# Antibody variants against 8-oxo-dGTP diphosphatase

The surface this antibody covers is a loop containing proline, glycine and histidine, together with nearby strands and part of a helix. It belongs to 8-oxo-dGTP diphosphatase from Verrucomicrobiota.

Target sequence: MPCRPDSSVCAQPVATAQPVPVVCAVIEQAGRVLIAQRPLTKLLPLKWEFPGGKVEPGEDPAAAIIREIREELGCTVVISRALTPFIHDYKTVVIQMIPFVCTLAPGSHPPHPHEHVAIAWLPPVELRAYDLAAADWPVVAALT

Starting antibody Fv: VH: EVTLKESGPALVKPTQTLTLTCTFSGFSLIRDSGLIGWIRQPPGKALEWLANILDSDKKYYNPSLKNRLTISKDTSKNQVVLTMTNMDPVDTATYYCARPSSSMEVVWGQGTMVTVSS VL: DIQMTQSPSSLSASVGDRVTITCLASEDIKGGLAWYQQKPGKAPKLLIYAADNLASGVPSRFSGSGSGTDYTLTISSLQPEDFATYYCQQYYSDDFTFGGGTKVEIK

Predicted structure:
Amino acid sequence: MPCRPDSSVCAQPVATAQPVPVVCAVIEQAGRVLIAQRPLTKLLPLKWEFPGGKVEPGEDPAAAIIREIREELGCTVVISRALTPFIHDYKTVVIQMIPFVCTLAPGSHPPHPHEHVAIAWLPPVELRAYDLAAADWPVVAALT
Amino acid sequence: EVTLKESGPALVKPTQTLTLTCTFSGFSLIRDSGLIGWIRQPPGKALEWLANILDSDKKYYNPSLKNRLTISKDTSKNQVVLTMTNMDPVDTATYYCARPSSSMEVVWGQGTMVTVSS
Amino acid sequence: DIQMTQSPSSLSASVGDRVTITCLASEDIKGGLAWYQQKPGKAPKLLIYAADNLASGVPSRFSGSGSGTDYTLTISSLQPEDFATYYCQQYYSDDFTFGGGTKVEIK
């Protein structure tokens, strides 16, 4: 909504808040990692990403990634390790990316895309052939 | 600490319906787990997976038994229920419920033996 | 569905021996495989998940390996407490198939 010009400061929201915490999962299986393709209806349409989402208020990031993967892919993950978080500045939002390396939990069902238009399992060396979202490239670099 | 306990009849007659209940105790409630599953084992034979139910209420069944199985949750009682119709002597087995727990474990119940006999 | 063939069906070995148990899937399961140990009268115990990850509290003498259709459980130095039946299970597909089991007896 445009601001009312009845003050010396525009009432339009200014991005002064802390970065939005976002988790993602690098789900490993047999030397391959899972990436998922974003739907047409969201920001960065059709970009590929490591699946994840926003951390809810008061939610632990580890709990957030388990919840997000269950919601988006219908599977349960075990966290193997955390990667170093980093800041990424999109024009409309500044995020803190919090990546986790994961495997499927014993007895988990395989991933099924509920929100994504496609998923792919590929060796990490092949990731460079995909059109990944900008914030996902530092995650690729951290996998080396 | 999370524990699982199976309950149900020890003896079922052929053609009857078996109803088994998995009851949880401890802090790990249904909403904190990814899934609850049922597995059976005939005496001296291999394990056979029967069904899973996710905390989202998504359900999966062994395709060879799909028409005989129903899995459901009773969240008010902290229970998962398995129903198996048209029991036959070949269905005689120990029935287990199981749940993945925090990261690198699967928690199993002690099992309940069900005999199908006239 | 995906069939899992375990071999051998049974074996005998001495304490200290290296024991290898194999599991063959009827199609590529991409490492979606667990190994369980079961002692008589007890529920199974998880040893390995995702083909090569040790479960919590499992001794390091147990290891898993393999890819595609071929998977292996190795016990590097067999101990008396390892007398048990071992099962593989695929969870790559939605129909979770177990292998037929391998009974390990200590000489």

All structures and outcomes here come from computation, not from measurement. Antibody residues carry H: for the heavy chain or L: for the light chain, and target residues have no prefix. Numbering runs sequentially along each chain. Each round tests a mutation on the incumbent, the best design so far, which stays in place unless a variant outranks it.

## Round 1: H:Tyr60Gln

H:Tyr60, in CDR-H2, rests against His109 in the target loop. What happens with glutamine there?

The calculation strongly disfavors it, and no reliable pose emerges. A flexible amide probably cannot replace the broad aromatic face that tyrosine offers the histidine.

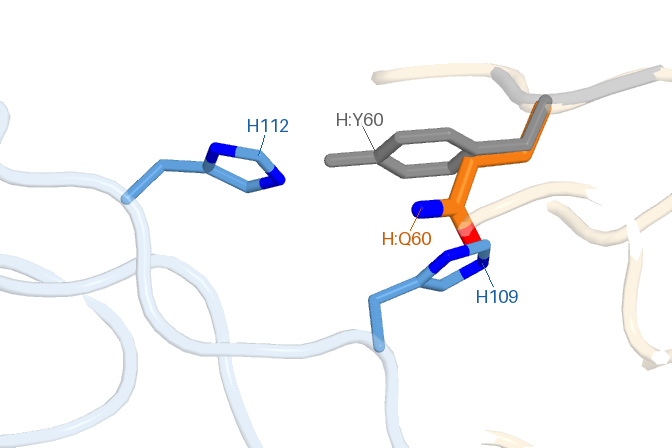
H:Tyr60Gln laid onto the incumbent's pose near His109 and His112, with the old side chain gray, the new one orange and target residues blue. These views use one predicted model apiece and draw its polar contacts as dashes; the description keeps to bonds found in a majority of the models.

## Round 2: H:Asn52His

Also in CDR-H2, H:Asn52 lies against His109 and hydrogen-bonds to it. How does histidine fare in its place?

It is heavily disfavored, and the antibody cannot be placed with confidence. Histidine can form hydrogen bonds too, but its bulkier ring may put the polar atoms out of position.

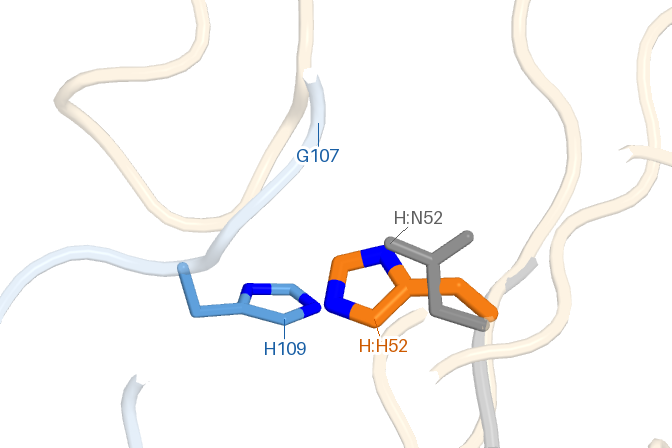
H:Asn52His laid onto the incumbent's pose, with Gly107 and His109.

## Round 3: L:Tyr92His

L:Tyr92, in CDR-L3, only grazes Gln29 and Pro110. Does a change to histidine matter?

The calculation has no real preference. The new ring still brushes Pro110. Elsewhere, L:Lys30 leaves Gln29 for Trp121 and nears the like-charged Arg32, L:Tyr91 loses Ala105 and Pro106, and L:Asp94 settles against His109. These shifts may roughly cancel.

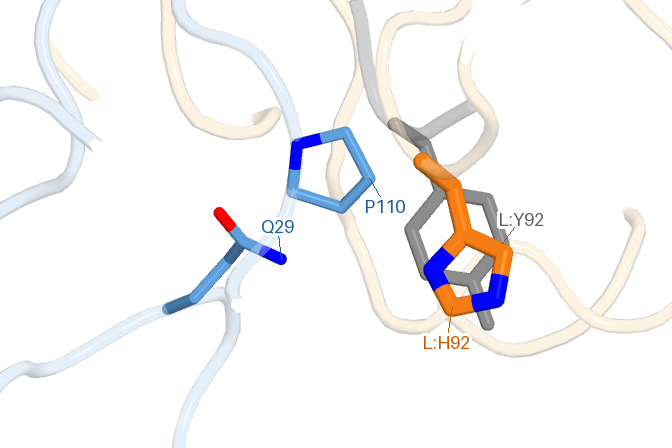
L:Tyr92His with Gln29 and Pro110.

## Round 4: L:Phe96Leu

L:Phe96 of CDR-L3 lies across Gly107, Ser108 and His109. What does the smaller leucine do?

The result is essentially a tie. Leucine keeps only His109, while H:Trp49 gains contact with His109 and L:Tyr91 with Leu104. That extra packing plausibly offsets the loss of the ring.

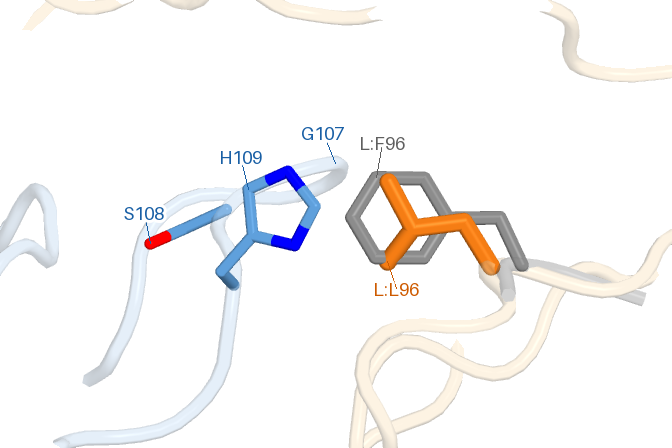
L:Phe96Leu with Gly107, Ser108 and His109.

## Round 5: H:Asn52Thr

What if threonine replaces H:Asn52, which both touches and hydrogen-bonds to His109?

The calculation disfavors this by a wide margin and yields no dependable pose. Since both threonine and histidine fall short, the position seems to need asparagine's particular reach and geometry, beyond mere polarity.

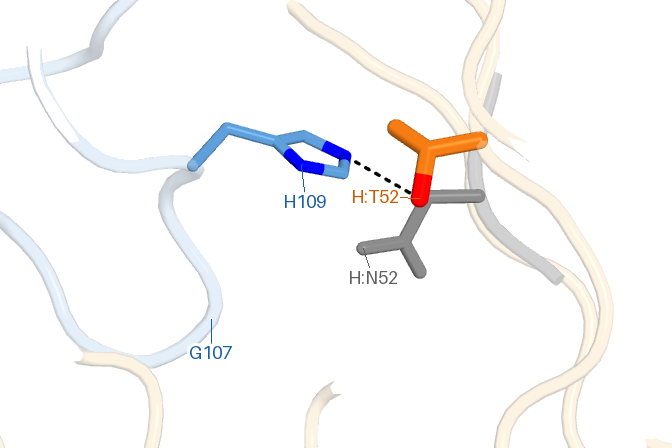
H:Asn52Thr with Gly107 and His109.

## Round 6: L:Tyr92Val

How does valine compare with L:Tyr92, given that residue's faint contact with Gln29 and Pro110?

Valine is disfavored, and its pose is uncertain. Such marginal contacts do not explain the drop. As histidine is tolerated, valine's branching next to the backbone may be the trouble, perhaps straining CDR-L3.

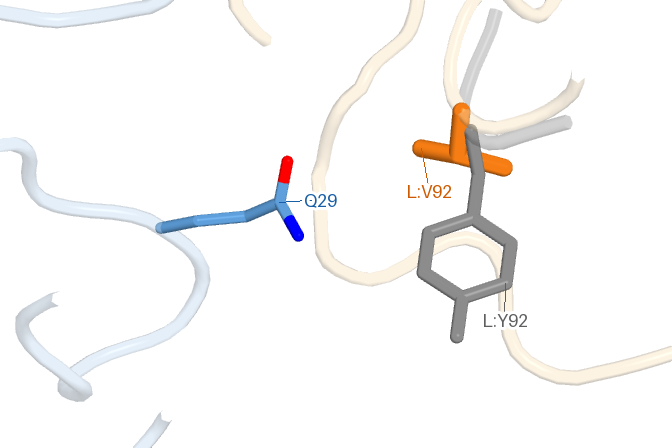
L:Tyr92Val with Gln29.

## Round 7: H:Leu35Asn

In CDR-H1, H:Leu35 just reaches Gly107 and His109. What follows from swapping it for the similarly sized, polar asparagine?

The calculation disfavors the swap and gives no trustworthy pose. Leucine's light contacts offer little explanation, though an amide here might form competing hydrogen bonds that disturb the antibody's loops.

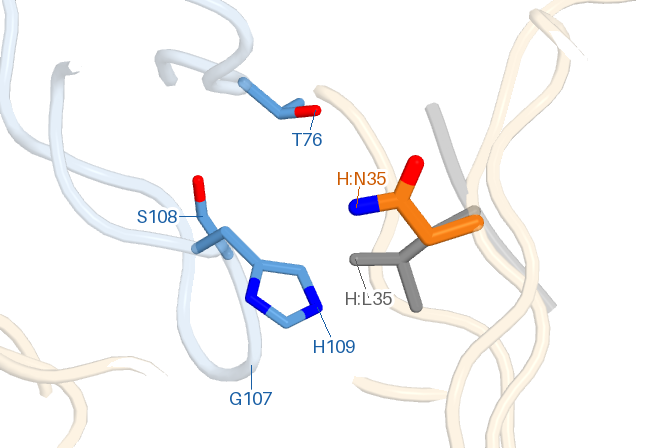
H:Leu35Asn with Thr76, Gly107, Ser108 and His109.

## Round 8: L:Asp94His

L:Asp94, in CDR-L3, hydrogen-bonds to His109 and His112 and sits against Pro110 and His112. What is the effect of histidine?

It is strongly disfavored, with no clear placement on the target. A carboxylate can accept hydrogen bonds from both target histidines at once, an arrangement that another histidine is unlikely to reproduce.

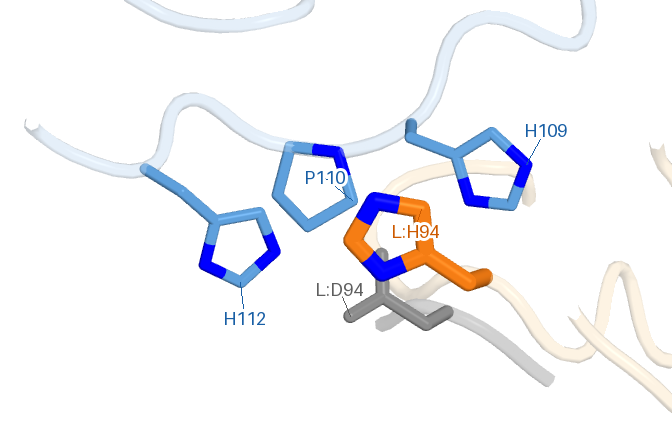
L:Asp94His laid onto the incumbent's pose, with His109, Pro110 and His112.

## Round 9: H:Tyr60His

The ring of H:Tyr60 leans on His109. How does the smaller ring of histidine perform?

The calculation sharply disfavors it, leaving the pose unresolved. Together with the glutamine result, this suggests that His109 needs a larger, more hydrophobic surface than either replacement provides.

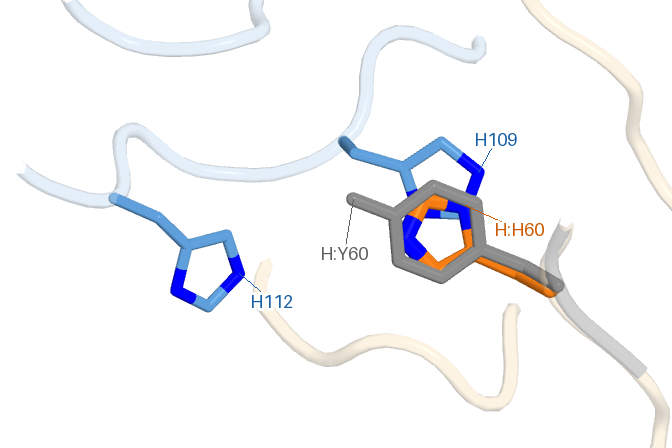
H:Tyr60His laid onto the incumbent's pose, with His109 and His112.

## Round 10: H:Ser103Lys

H:Ser103, in CDR-H3, has no lasting contact with the target. What does a long, positively charged lysine bring?

Lysine is disfavored, and no reliable complex results. There is no lost contact to blame, but its bulk or charge may sit poorly beside H:Met104, which meets the hydrophobic Val78.

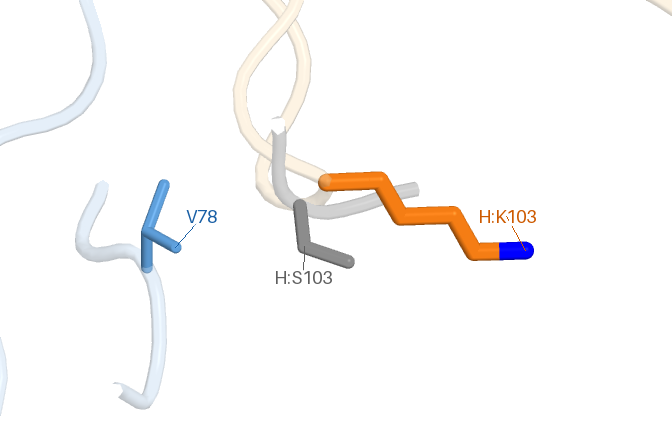
H:Ser103Lys with Val78.

## Round 11: L:Lys30Asp

L:Lys30 of CDR-L1 rests on Gln29. What happens when aspartate reverses its charge?

The mutation is favored by the calculation, and this variant becomes the incumbent. L:Asp30 trades the Gln29 contact for a salt bridge with Arg32, on a target strand. The likely benefit is that a positive target residue now faces an opposite charge.

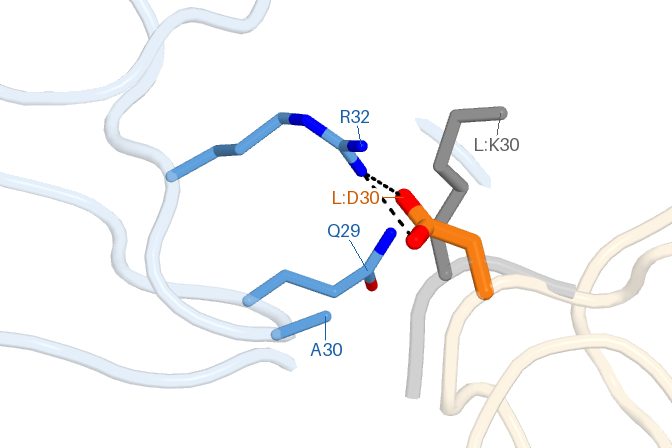
L:Lys30Asp with Gln29, Ala30 and Arg32.

## Round 12: L:Asp94Leu

In the new incumbent, L:Asp94 still hydrogen-bonds to His109 and His112 and touches Pro110. How does nonpolar leucine fare?

The calculation disfavors it heavily. The antibody adopts a different pose, with the leucine against Leu40 and Val117. As with histidine at this position, losing the carboxylate probably removes an anchor to the target loop.

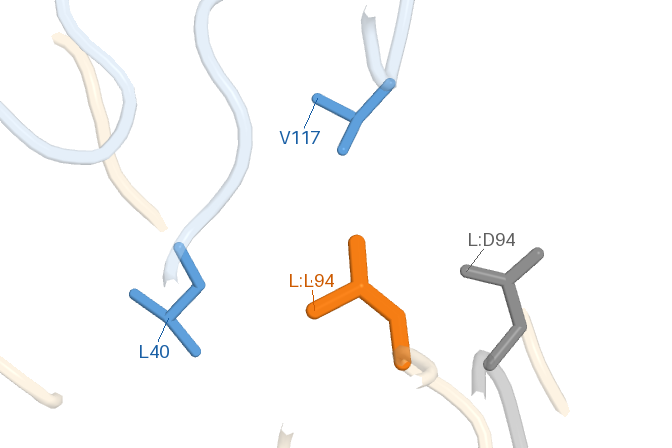
L:Asp94Leu with Leu40 and Val117, the incumbent laid onto the variant's pose.

## Round 13: L:Tyr92Phe

L:Tyr92 now skims only Pro110. Does removing its hydroxyl, leaving phenylalanine, make a difference?

The two designs come out about level. Phenylalanine lightly touches Gln29 and Pro110, so the hydroxyl appears to contribute little.

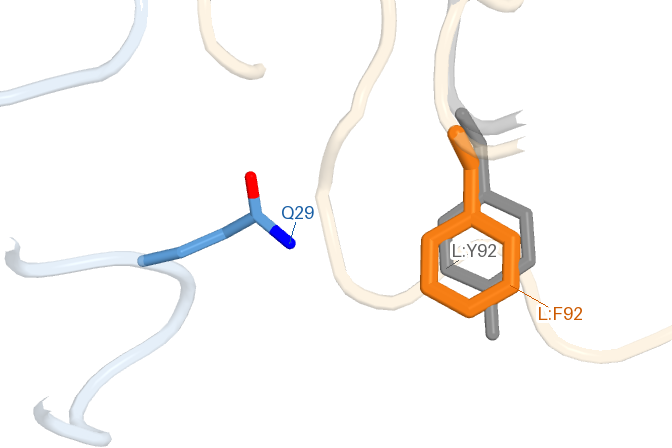
L:Tyr92Phe with Gln29.

## Round 14: H:Leu35Ser

H:Leu35 sits at the fringe of Gly107 and His109. What if it shrinks to serine?

This is neither favored nor disfavored. Serine makes no consistent target contact, while H:Trp49 comes against His109. Leucine's bulk thus seems dispensable, and the earlier penalty looks specific to asparagine.

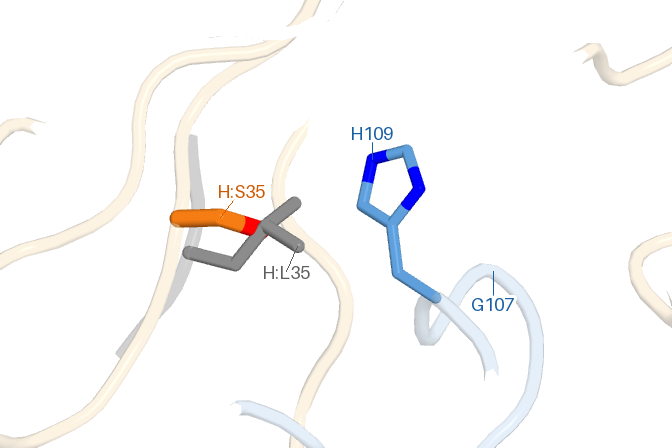
H:Leu35Ser with Gly107 and His109.

## Round 15: L:Gly31Asp

L:Gly31, beside L:Asp30 in CDR-L1, makes no regular contact with the target. What comes of placing another aspartate there?

The calculation favors it, and the incumbent now carries both aspartates. L:Asp31 fits against Ala30, supplying contact that glycine lacks. Extra negative charge in the neighborhood of Arg32 may also help, although this residue shows no salt bridge.

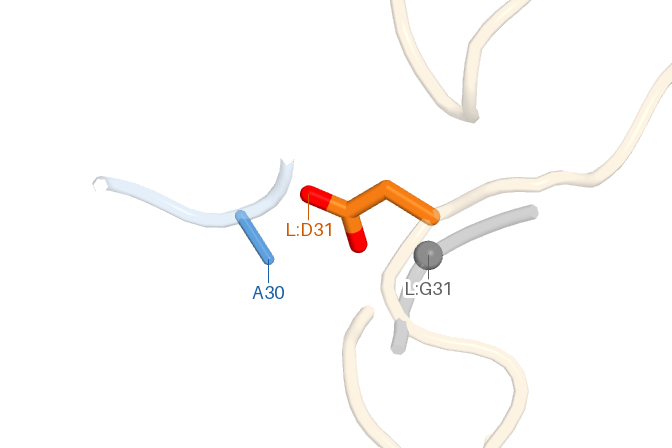
L:Gly31Asp with Ala30.

## Round 16: L:Tyr92Ala

In this incumbent, L:Tyr92 brushes Gln29 and Pro110. What happens when it is trimmed to alanine?

The ranking hardly moves, so tyrosine stays. Alanine grazes Pro110, and H:Asp55 gains packing against Arg70. The ring appears unnecessary, consistent with valine's penalty arising from its branched shape.

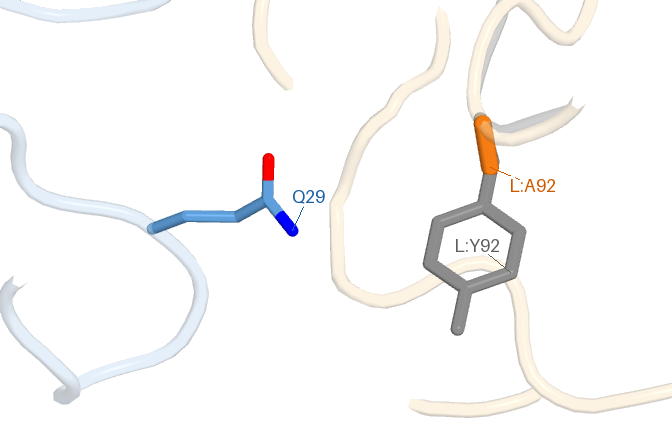
L:Tyr92Ala with Gln29.

## The resulting design: L:Lys30Asp + L:Gly31Asp

Best design of the series: VH: EVTLKESGPALVKPTQTLTLTCTFSGFSLIRDSGLIGWIRQPPGKALEWLANILDSDKKYYNPSLKNRLTISKDTSKNQVVLTMTNMDPVDTATYYCARPSSSMEVVWGQGTMVTVSS VL: DIQMTQSPSSLSASVGDRVTITCLASEDIDDGLAWYQQKPGKAPKLLIYAADNLASGVPSRFSGSGSGTDYTLTISSLQPEDFATYYCQQYYSDDFTFGGGTKVEIK

The calculation strongly favors it over the start, though its predicted interface is only moderately certain. L:Asp30 pairs with Arg32 and touches Gln29 and Ala30, while L:Asp31 also meets Ala30. The starting salt bridge between H:Asp55 and Arg70 is not seen in this model, and H:Arg99 lies near the like-charged Arg70, a possible repulsion.

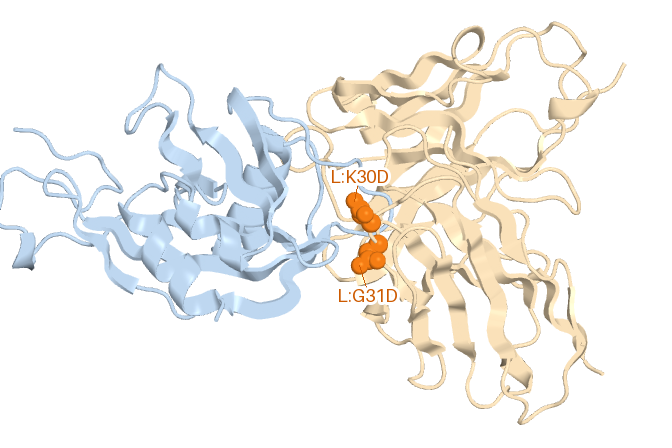
The whole final complex, with the target pale blue, the antibody pale orange and the side chains of L:Lys30Asp + L:Gly31Asp as orange spheres.

## What does this target want from a binder?

The predictions favor a precise fit around His109 and His112: asparagine at H:52 for its hydrogen bond, tyrosine at H:60 for its broad ring, and aspartate at L:94 to engage both histidines. Every replacement tried at these positions is strongly disfavored. Near Ala30 and Arg32, the predictions favor aspartates at L:30 and L:31, one forming a salt bridge and the other adding contact.

Hydrophobic and aromatic side chains supply much of the remaining modelled interface. H:Val106, L:Leu46, L:Tyr49 and L:Tyr91 surround Pro106, and H:Met104 covers Val78, although no round varies these residues. There is latitude, without gain, for leucine at L:96, serine at H:35, and histidine, phenylalanine or alanine at L:92.

Even positions with little contact have limits. The predictions favor avoiding valine at L:92, asparagine at H:35 and lysine at H:103, while preserving the partners of the target's histidines and facing Arg32 with negative charge.